A binder to this site on a HicA family toxin from Nitrosomonadales faces a mixed chemical problem. The helical surface presents leucine, valine and alanine side chains, which can be buried away from water, but beside them lie glutamate, lysine and arginine, whose charges need partners or solvent.

The target sequence is: MKYCSCKEINALVKALVREGWSFCRGGKHGKLLEPSGKIVLTVPSSPSDHRAFLNFKRDVRHVLSSLAM

The starting binder, a nanobody, is: EVQLVESGGGLVQPGGSLRLSCAASGRTDSILRYGWFRQAPGKGRELVASITIGVDLLYYPDSVEGRFTISRDNAKRMVYLQMNSLRAEDTAVYYCAASRRITGRYVYDYWGQGTQVTVSS

Here is the predicted structure of the unmutated complex.
Amino acid sequence: MKYCSCKEINALVKALVREGWSFCRGGKHGKLLEPSGKIVLTVPSSPSDHRAFLNFKRDVRHVLSSLAM
Amino acid sequence: EVQLVESGGGLVQPGGSLRLSCAASGRTDSILRYGWFRQAPGKGRELVASITIGVDLLYYPDSVEGRFTISRDNAKRMVYLQMNSLRAEDTAVYYCAASRRITGRYVYDYWGQGTQVTVSS
């Protein structure tokens, strides 16, 4: 399944979904939910530059740290 | 299949430094996390450093924060643990570990044989 046009973001989302995270497309944005249901991340669908990847990577990093994953 | 081989262990005085190396071989392109664990006599195995490749996340427990540094040379398939300001309580067998998962802080799929680090005057 393709979650994002950015290859790096798409690969990261695929890995997280494989590990039990949930993906839901709610029209405007994709949403990625960690398995406990506590934190939701917004997934860009067609980001225009590398900064979107860095921001998404930081968001994932923060979730993993805050939930001790 | 992934193989991990540690080296660099030895005897060092308190306050000293030591660098451990971990050579990874096999199908390493699927690895998303590397970690260093240690196990002292009579104690459980303890995570002391990890690096999560896809998101550039480093983790250290409070007991080693500021003294230990995990690093990676992807081209050489090497993972390192730089240990500074060593103390007697750092004495343990140190293991390199690898995981195909991004999550699961303590969940690792592959383990090395271990290398002994002894901190004694």

Residues are numbered sequentially along each chain, without an antibody numbering scheme. All structures and effects here are computed rather than measured, and real binding may differ.

Initially, the binder's CDR2 loop lies against target Leu12 and the helix running from Lys57 to Leu64, while CDR3 reaches target Leu16, Glu19, Ala68 and Met69. Each variant is made from, and compared with, the best design so far, called the parent. Substitutions always refer to the binder.

## Val55Ala + Ile102Val

In CDR2, Val55 packs against target Leu12, Lys57 and Val60 and makes a backbone hydrogen bond to Arg61. In CDR3, Ile102 rests on target Leu16, its backbone bonded to Glu19. Shortening both gives a predicted loss. Val102 keeps its contacts and adds target Leu12, but Ala55 only grazes the surface, and the salt bridge from binder Arg101 to target Glu19 disappears. Alanine is probably too small for the nonpolar patch.

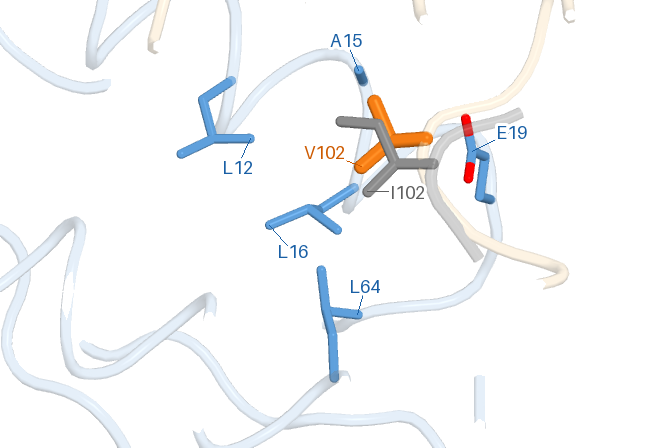
Ile102Val near target Leu12, Leu16 and Glu19, with the old side chain gray, the new one orange and target residues blue. Only one of the repeated predictions is pictured each time, with dashes for its possible hydrogen bonds; some don't hold up in repeat predictions, and the text doesn't count them.

## Gly54Ala + Ile102Leu

Gly54 in CDR2 skims target Leu12 and Lys57, and Ile102 sits on target Leu16. Predicted affinity rises, and this variant becomes the parent. The contacts do not explain the gain: both new residues keep the same partners, and binder Arg33 in CDR1 even loses its hydrogen bond to target Met69.

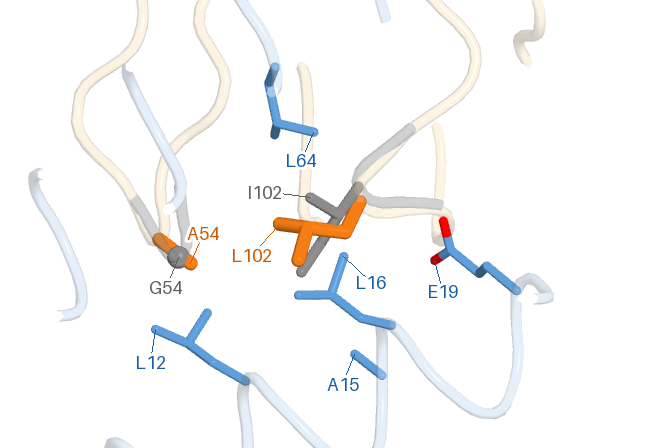
Gly54Ala and Ile102Leu, shown with target Leu12, Ala15, Leu16 and Glu19.

## Leu102Glu + Arg105Tyr

Leu102 covers target Leu16, while Arg105, further along CDR3, leans on target Ala68. The pair brings a large predicted loss, with no reliable binding pose. A carboxylate among leucines and close to target Glu19 is plausibly costly, though the tyrosine may contribute.

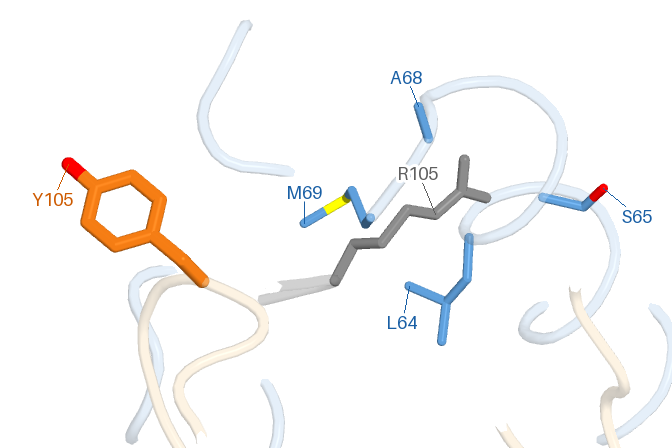
Arg105Tyr laid onto the parent's pose, near target Ala68 and Met69.

## Ile31Val + Ala54Leu

Ile31 in CDR1 has no persistent contact with the target, and Ala54 lightly touches target Leu12 and Lys57. Predicted affinity decreases. Val31 remains out of contact, while binder Leu54 and Leu102 both pack on target Leu12. The extra packing does not account for a loss; a bulky residue at 54 may strain the loop.

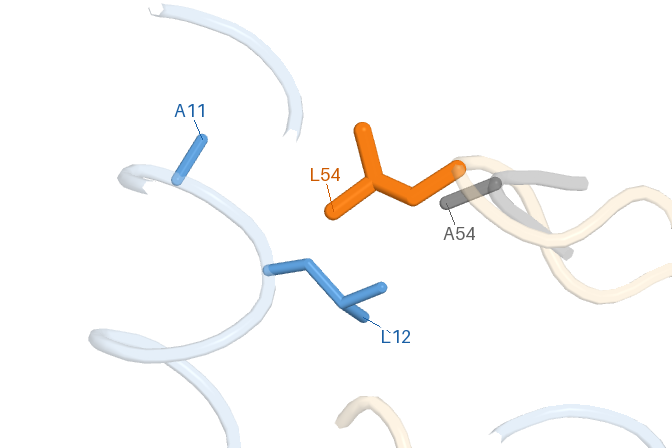
Ala54Leu beside target Ala11 and Leu12.

## Gly104Asn + Arg105Leu

Gly104 in CDR3 brushes target Met69, and Arg105 packs on target Ala68. These substitutions are predicted to diminish binding sharply. Asn104 finds no stable partner, and Leu105 hardly reaches target Ala68. Binder Leu102 gains packing, but Arg101 loses its salt bridge and Thr103 leaves target Met69, suggesting that the whole loop shifts.

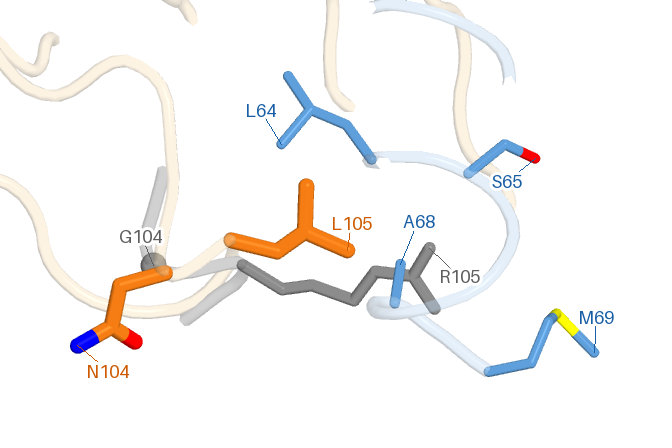
Gly104Asn and Arg105Leu near target Ala68 and Met69.

## Arg100His + Arg105Lys

Arg100 in CDR3 makes only glancing contact with target Glu19, and Arg105 lies against target Ala68. The result is a predicted loss. His100 stays peripheral, and Lys105 packs on target Met69 instead. Less positive charge near the glutamate could be responsible, or lysine may be an imperfect stand-in for arginine.

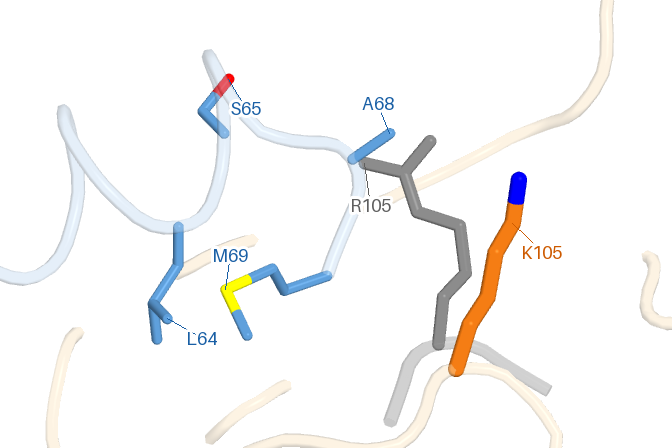
Arg105Lys with target Leu64, Ala68 and Met69.

## Val55Tyr + Arg101Asp

Val55 nestles among target Leu12, Lys57, Val60 and Arg61, and Arg101 in CDR3 forms a salt bridge with target Glu19. Predicted affinity falls steeply, and no dependable pose emerges. Aspartate would face a like charge, and tyrosine may be too large for the valine's site.

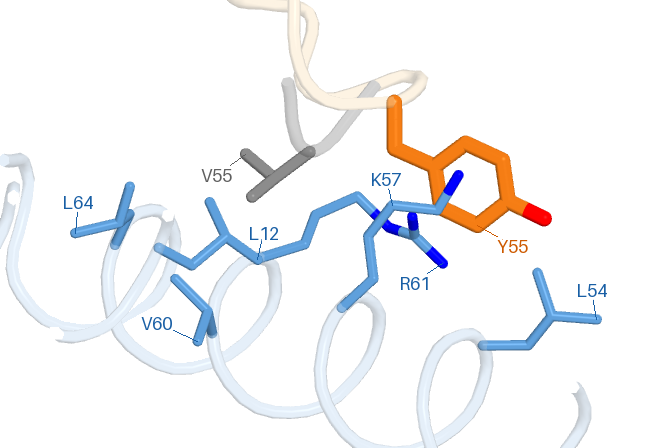
Val55Tyr laid onto the parent's pose, among target Leu12, Lys57, Val60 and Arg61.

## Ala54Val + Leu57Phe

Ala54 sits at the edge of target Leu12, while Leu57 in CDR2 packs on target Arg61 and Leu64. A large predicted loss follows. Yet Val54 now packs on target Leu12, and Phe57 extends to target Ser65, so the contacts offer no explanation. As with leucine at 54, the loop may accommodate the added bulk poorly.

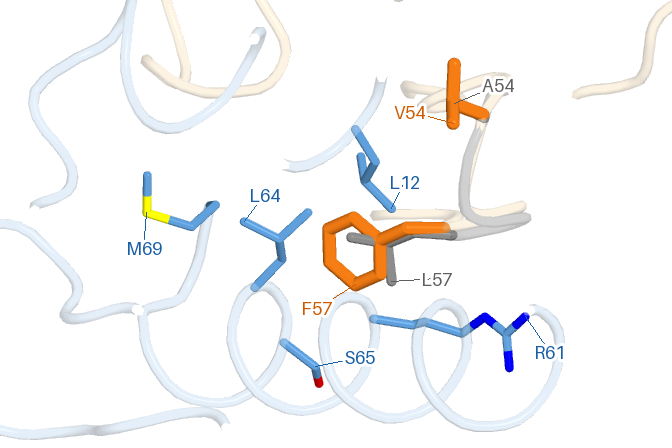
Ala54Val and Leu57Phe with target Leu12, Arg61, Leu64 and Ser65.

## Arg101Gln + Gly104Val

Arg101 pairs with target Glu19, and Gly104 lies just within reach of target Met69. Predicted affinity decreases greatly. Gln101 still packs against the glutamate but, being neutral, cannot form a salt bridge, and Val104 only grazes the same residue. Both the missing charge and the loss of glycine's backbone freedom may matter.

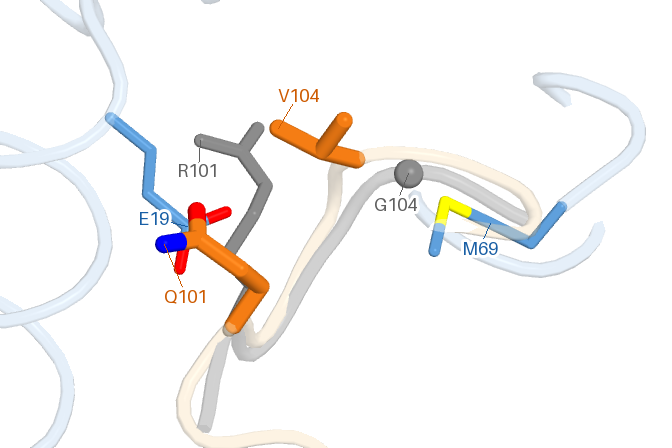
Arg101Gln and Gly104Val near target Glu19 and Met69.

## Val55Leu + Leu57Tyr

Val55 contacts target Leu12, Lys57, Val60 and Arg61, and Leu57 lies across target Arg61 and Leu64. This combination is predicted to boost binding and is carried forward as the parent. Leu55 packs on the first three of valine's partners and retains the backbone hydrogen bond to target Arg61, while Tyr57 additionally reaches target Ser65. In CDR3, Leu102 gains target Leu12 and Thr103 gains target Leu64. The larger pair probably covers the helix more fully, although neither substitution can be credited alone.

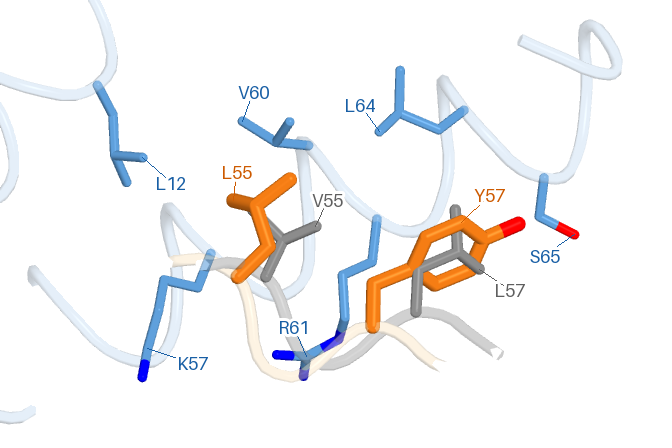
Val55Leu and Leu57Tyr against target Leu12, Val60, Arg61, Leu64 and Ser65.

## Asp56Glu + Arg101Tyr

Both original residues form salt bridges, Asp56 in CDR2 with target Lys57 and Arg101 with target Glu19. Predicted affinity drops substantially, and the binder has no well-defined placement. Tyrosine removes one charge pair, and the longer glutamate may misalign the other.

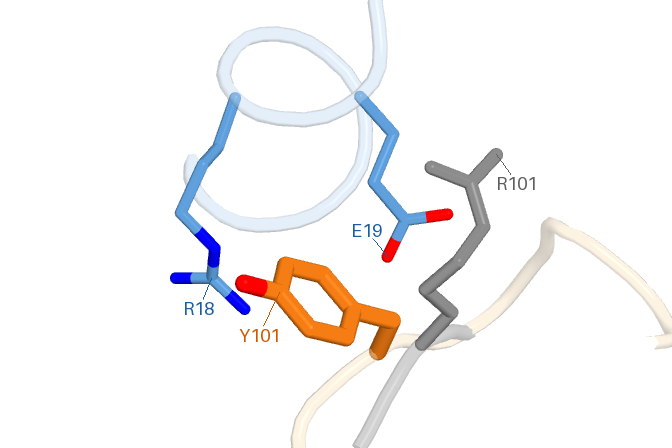
Arg101Tyr near target Arg18 and Glu19.

## Leu102Val + Arg105Phe

In this parent, Leu102 spans target Leu12, Ala15 and Leu16. Arg105 packs on target Ala68 and Met69 and shares a backbone hydrogen bond with the latter. The variant shows a large predicted loss and lacks a reliable pose. Valine kept its contacts at 102 earlier, so suspicion falls somewhat more on the rigid ring at 105.

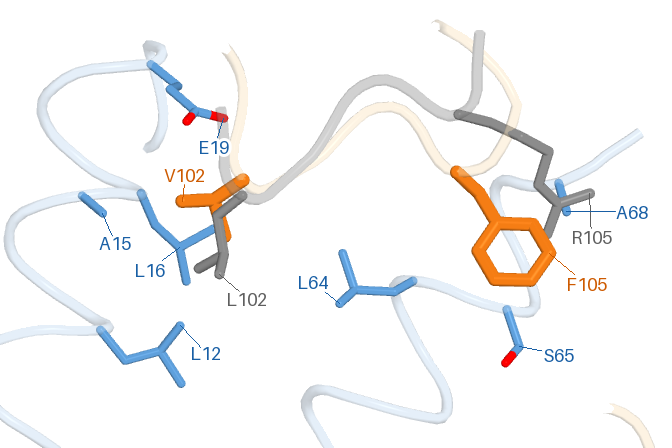
Leu102Val and Arg105Phe with target Leu12, Ala15, Leu16 and Ala68.

## Tyr57Leu + Arg105Leu

Tyr57 covers target Arg61, Leu64 and Ser65, and Arg105 lies along target Ala68 and Met69. Placing leucine at both is predicted to diminish binding severely. Leu57 retains only target Leu64, Leu105 scarcely touches target Met69, and the backbone bonds from binder 104 and 105 to that methionine vanish. Both leucines appear too short to cover the same surface.

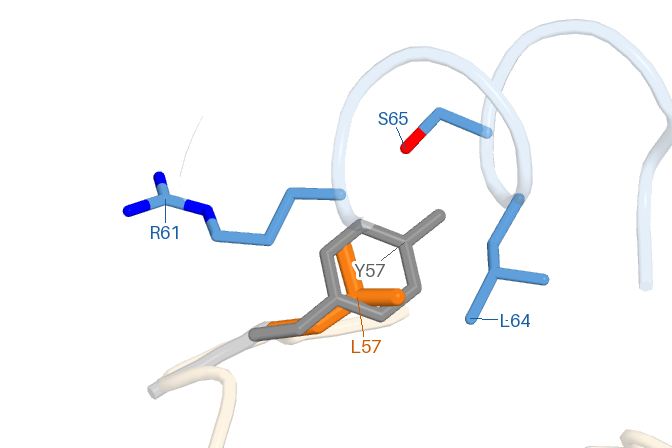
Tyr57Leu beside target Arg61, Leu64 and Ser65.

## Leu55Pro + Asp56Glu

Leu55 packs on target Leu12, Lys57 and Val60, with its backbone bonded to Arg61, and Asp56 pairs with target Lys57. The predicted loss is large, and no trustworthy pose is found. Proline restricts the backbone and may distort this segment, but glutamate at 56 has now twice accompanied such a result.

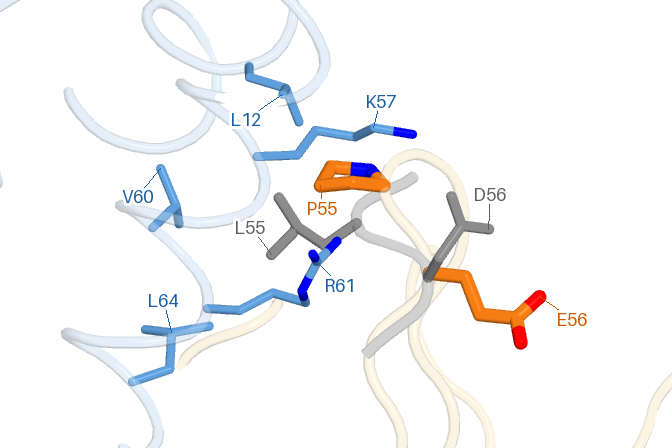
Leu55Pro and Asp56Glu laid onto the parent's pose, near target Leu12, Lys57 and Arg61.

## Leu55Ile + Asp56Leu

Leu55 occupies the patch around target Leu12 and Val60, next to the salt bridge between Asp56 and target Lys57. Predicted affinity falls a long way, leaving the pose uncertain. Isoleucine resembles the leucine and valine already accommodated at 55, so removing the lysine's charged partner is the likelier cause.

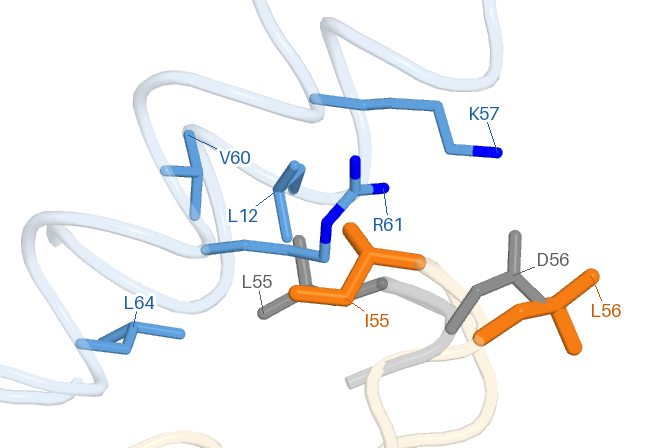
Leu55Ile and Asp56Leu with target Leu12, Lys57 and Val60.

## Leu55Val + Tyr57Lys

Leu55 rests on target Leu12, Lys57 and Val60, and Tyr57 on target Arg61, Leu64 and Ser65. Here the outcome is a predicted loss. The new residues keep all these partners, but CDR3 gives up its packing on target Leu64 and its backbone bonds to Met69. A lysine beside target Arg61 may also suffer repulsion.

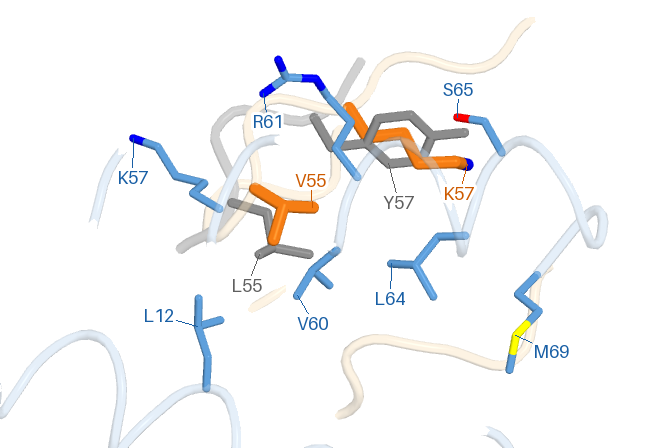
Leu55Val and Tyr57Lys against target Leu12, Val60, Arg61 and Leu64.

## Leu55Met + Arg101Tyr

Leu55 sits against target Leu12, Lys57 and Val60, while Arg101 engages target Glu19. Predicted affinity decreases markedly, with no settled pose. Tyrosine at 101 accompanied the same outcome before, which points to the missing salt bridge and leaves methionine's own effect unknown.

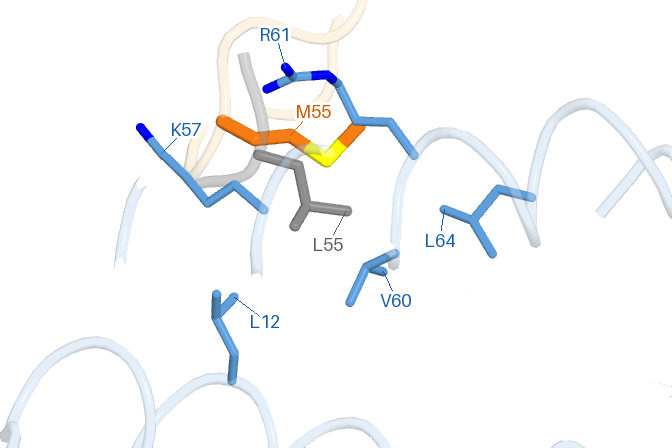
Leu55Met laid onto the parent's pose, among target Leu12, Lys57 and Val60.

## Tyr57Thr + Arg101Lys

Tyr57 stretches from target Arg61 to Ser65, and Arg101 bridges to target Glu19. Together the substitutions produce a large predicted loss. Thr57 merely brushes target Arg61, and Lys101 packs on target Glu19 without forming a salt bridge. Binder Arg105 also lets go of target Met69. Threonine seems too small, and pairing with the glutamate may require arginine's reach and geometry as well as its charge.

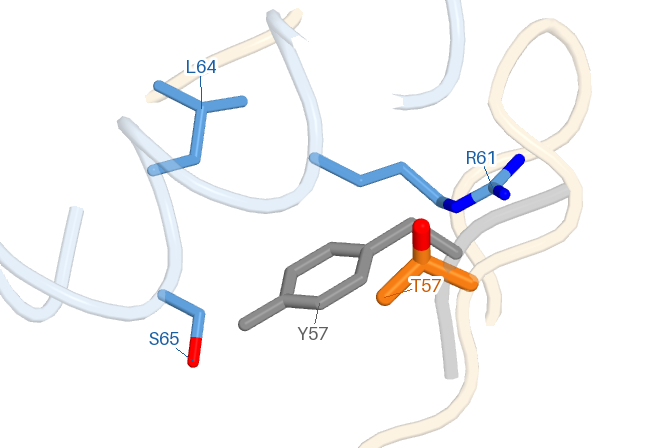
Tyr57Thr near target Arg61, Leu64 and Ser65.

## Leu102Arg + Gly104Ile

Leu102 packs on target Leu12, Ala15 and Leu16, and Gly104 makes a backbone hydrogen bond with target Met69. Predicted affinity falls heavily, and the binder cannot be placed with confidence. Arginine would bring charge into a nonpolar site, while isoleucine may hinder the backbone conformation that glycine allows.

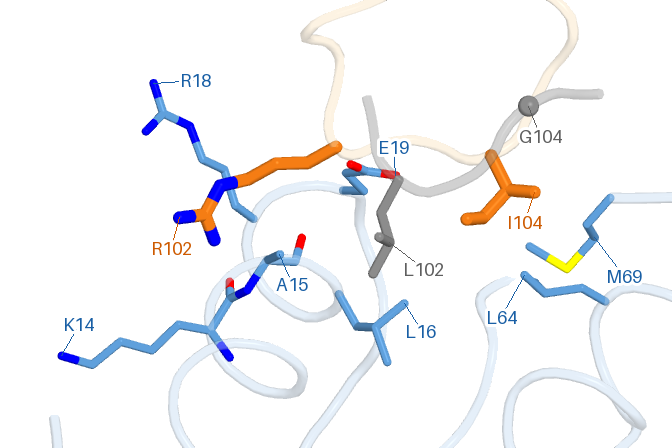
Leu102Arg and Gly104Ile laid onto the parent's pose, near target Ala15, Leu16, Glu19 and Met69.

## The resulting design

The best design carries Gly54Ala + Val55Leu + Leu57Tyr + Ile102Leu. Its predicted affinity is far above that of the starting nanobody, and its interface is modelled with confidence.

Its sequence is: EVQLVESGGGLVQPGGSLRLSCAASGRTDSILRYGWFRQAPGKGRELVASITIALDYLYYPDSVEGRFTISRDNAKRMVYLQMNSLRAEDTAVYYCAASRRLTGRYVYDYWGQGTQVTVSS

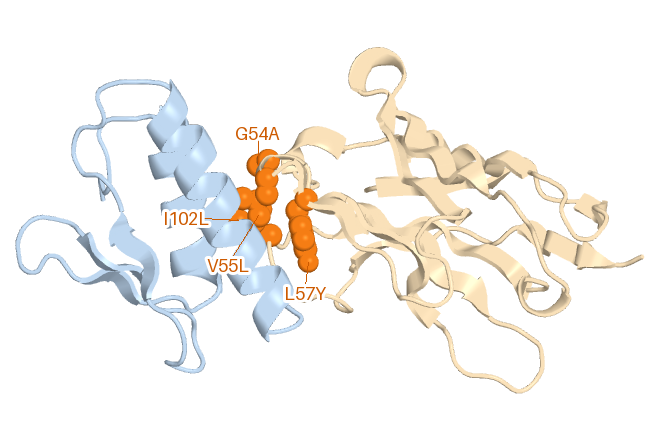
The final complex, with the target pale blue, the binder pale orange and the side chains that differ from the start as orange spheres.

Because substitutions came in pairs, preferences at single positions remain inferences. The predictions favor leucine at binder 55 against target Leu12 and Val60, leucine at 102 against target Leu12, Ala15 and Leu16, and tyrosine at 57 across target Arg61, Leu64 and Ser65. They also favor two salt bridges, from binder Asp56 to target Lys57 and from binder Arg101 to target Glu19. The rest of CDR3 supports these contacts: Thr103 hydrogen-bonds to target Glu19, while Gly104 and the long Arg105 bond to the backbone of target Met69.

The changes to avoid, on these predictions, are anything larger than alanine at binder 54, short side chains at 55 or 57, charge at 102, and replacement of Gly104 or Arg105. Even charge-preserving exchanges at 56 and 101 appear only in variants with large predicted losses.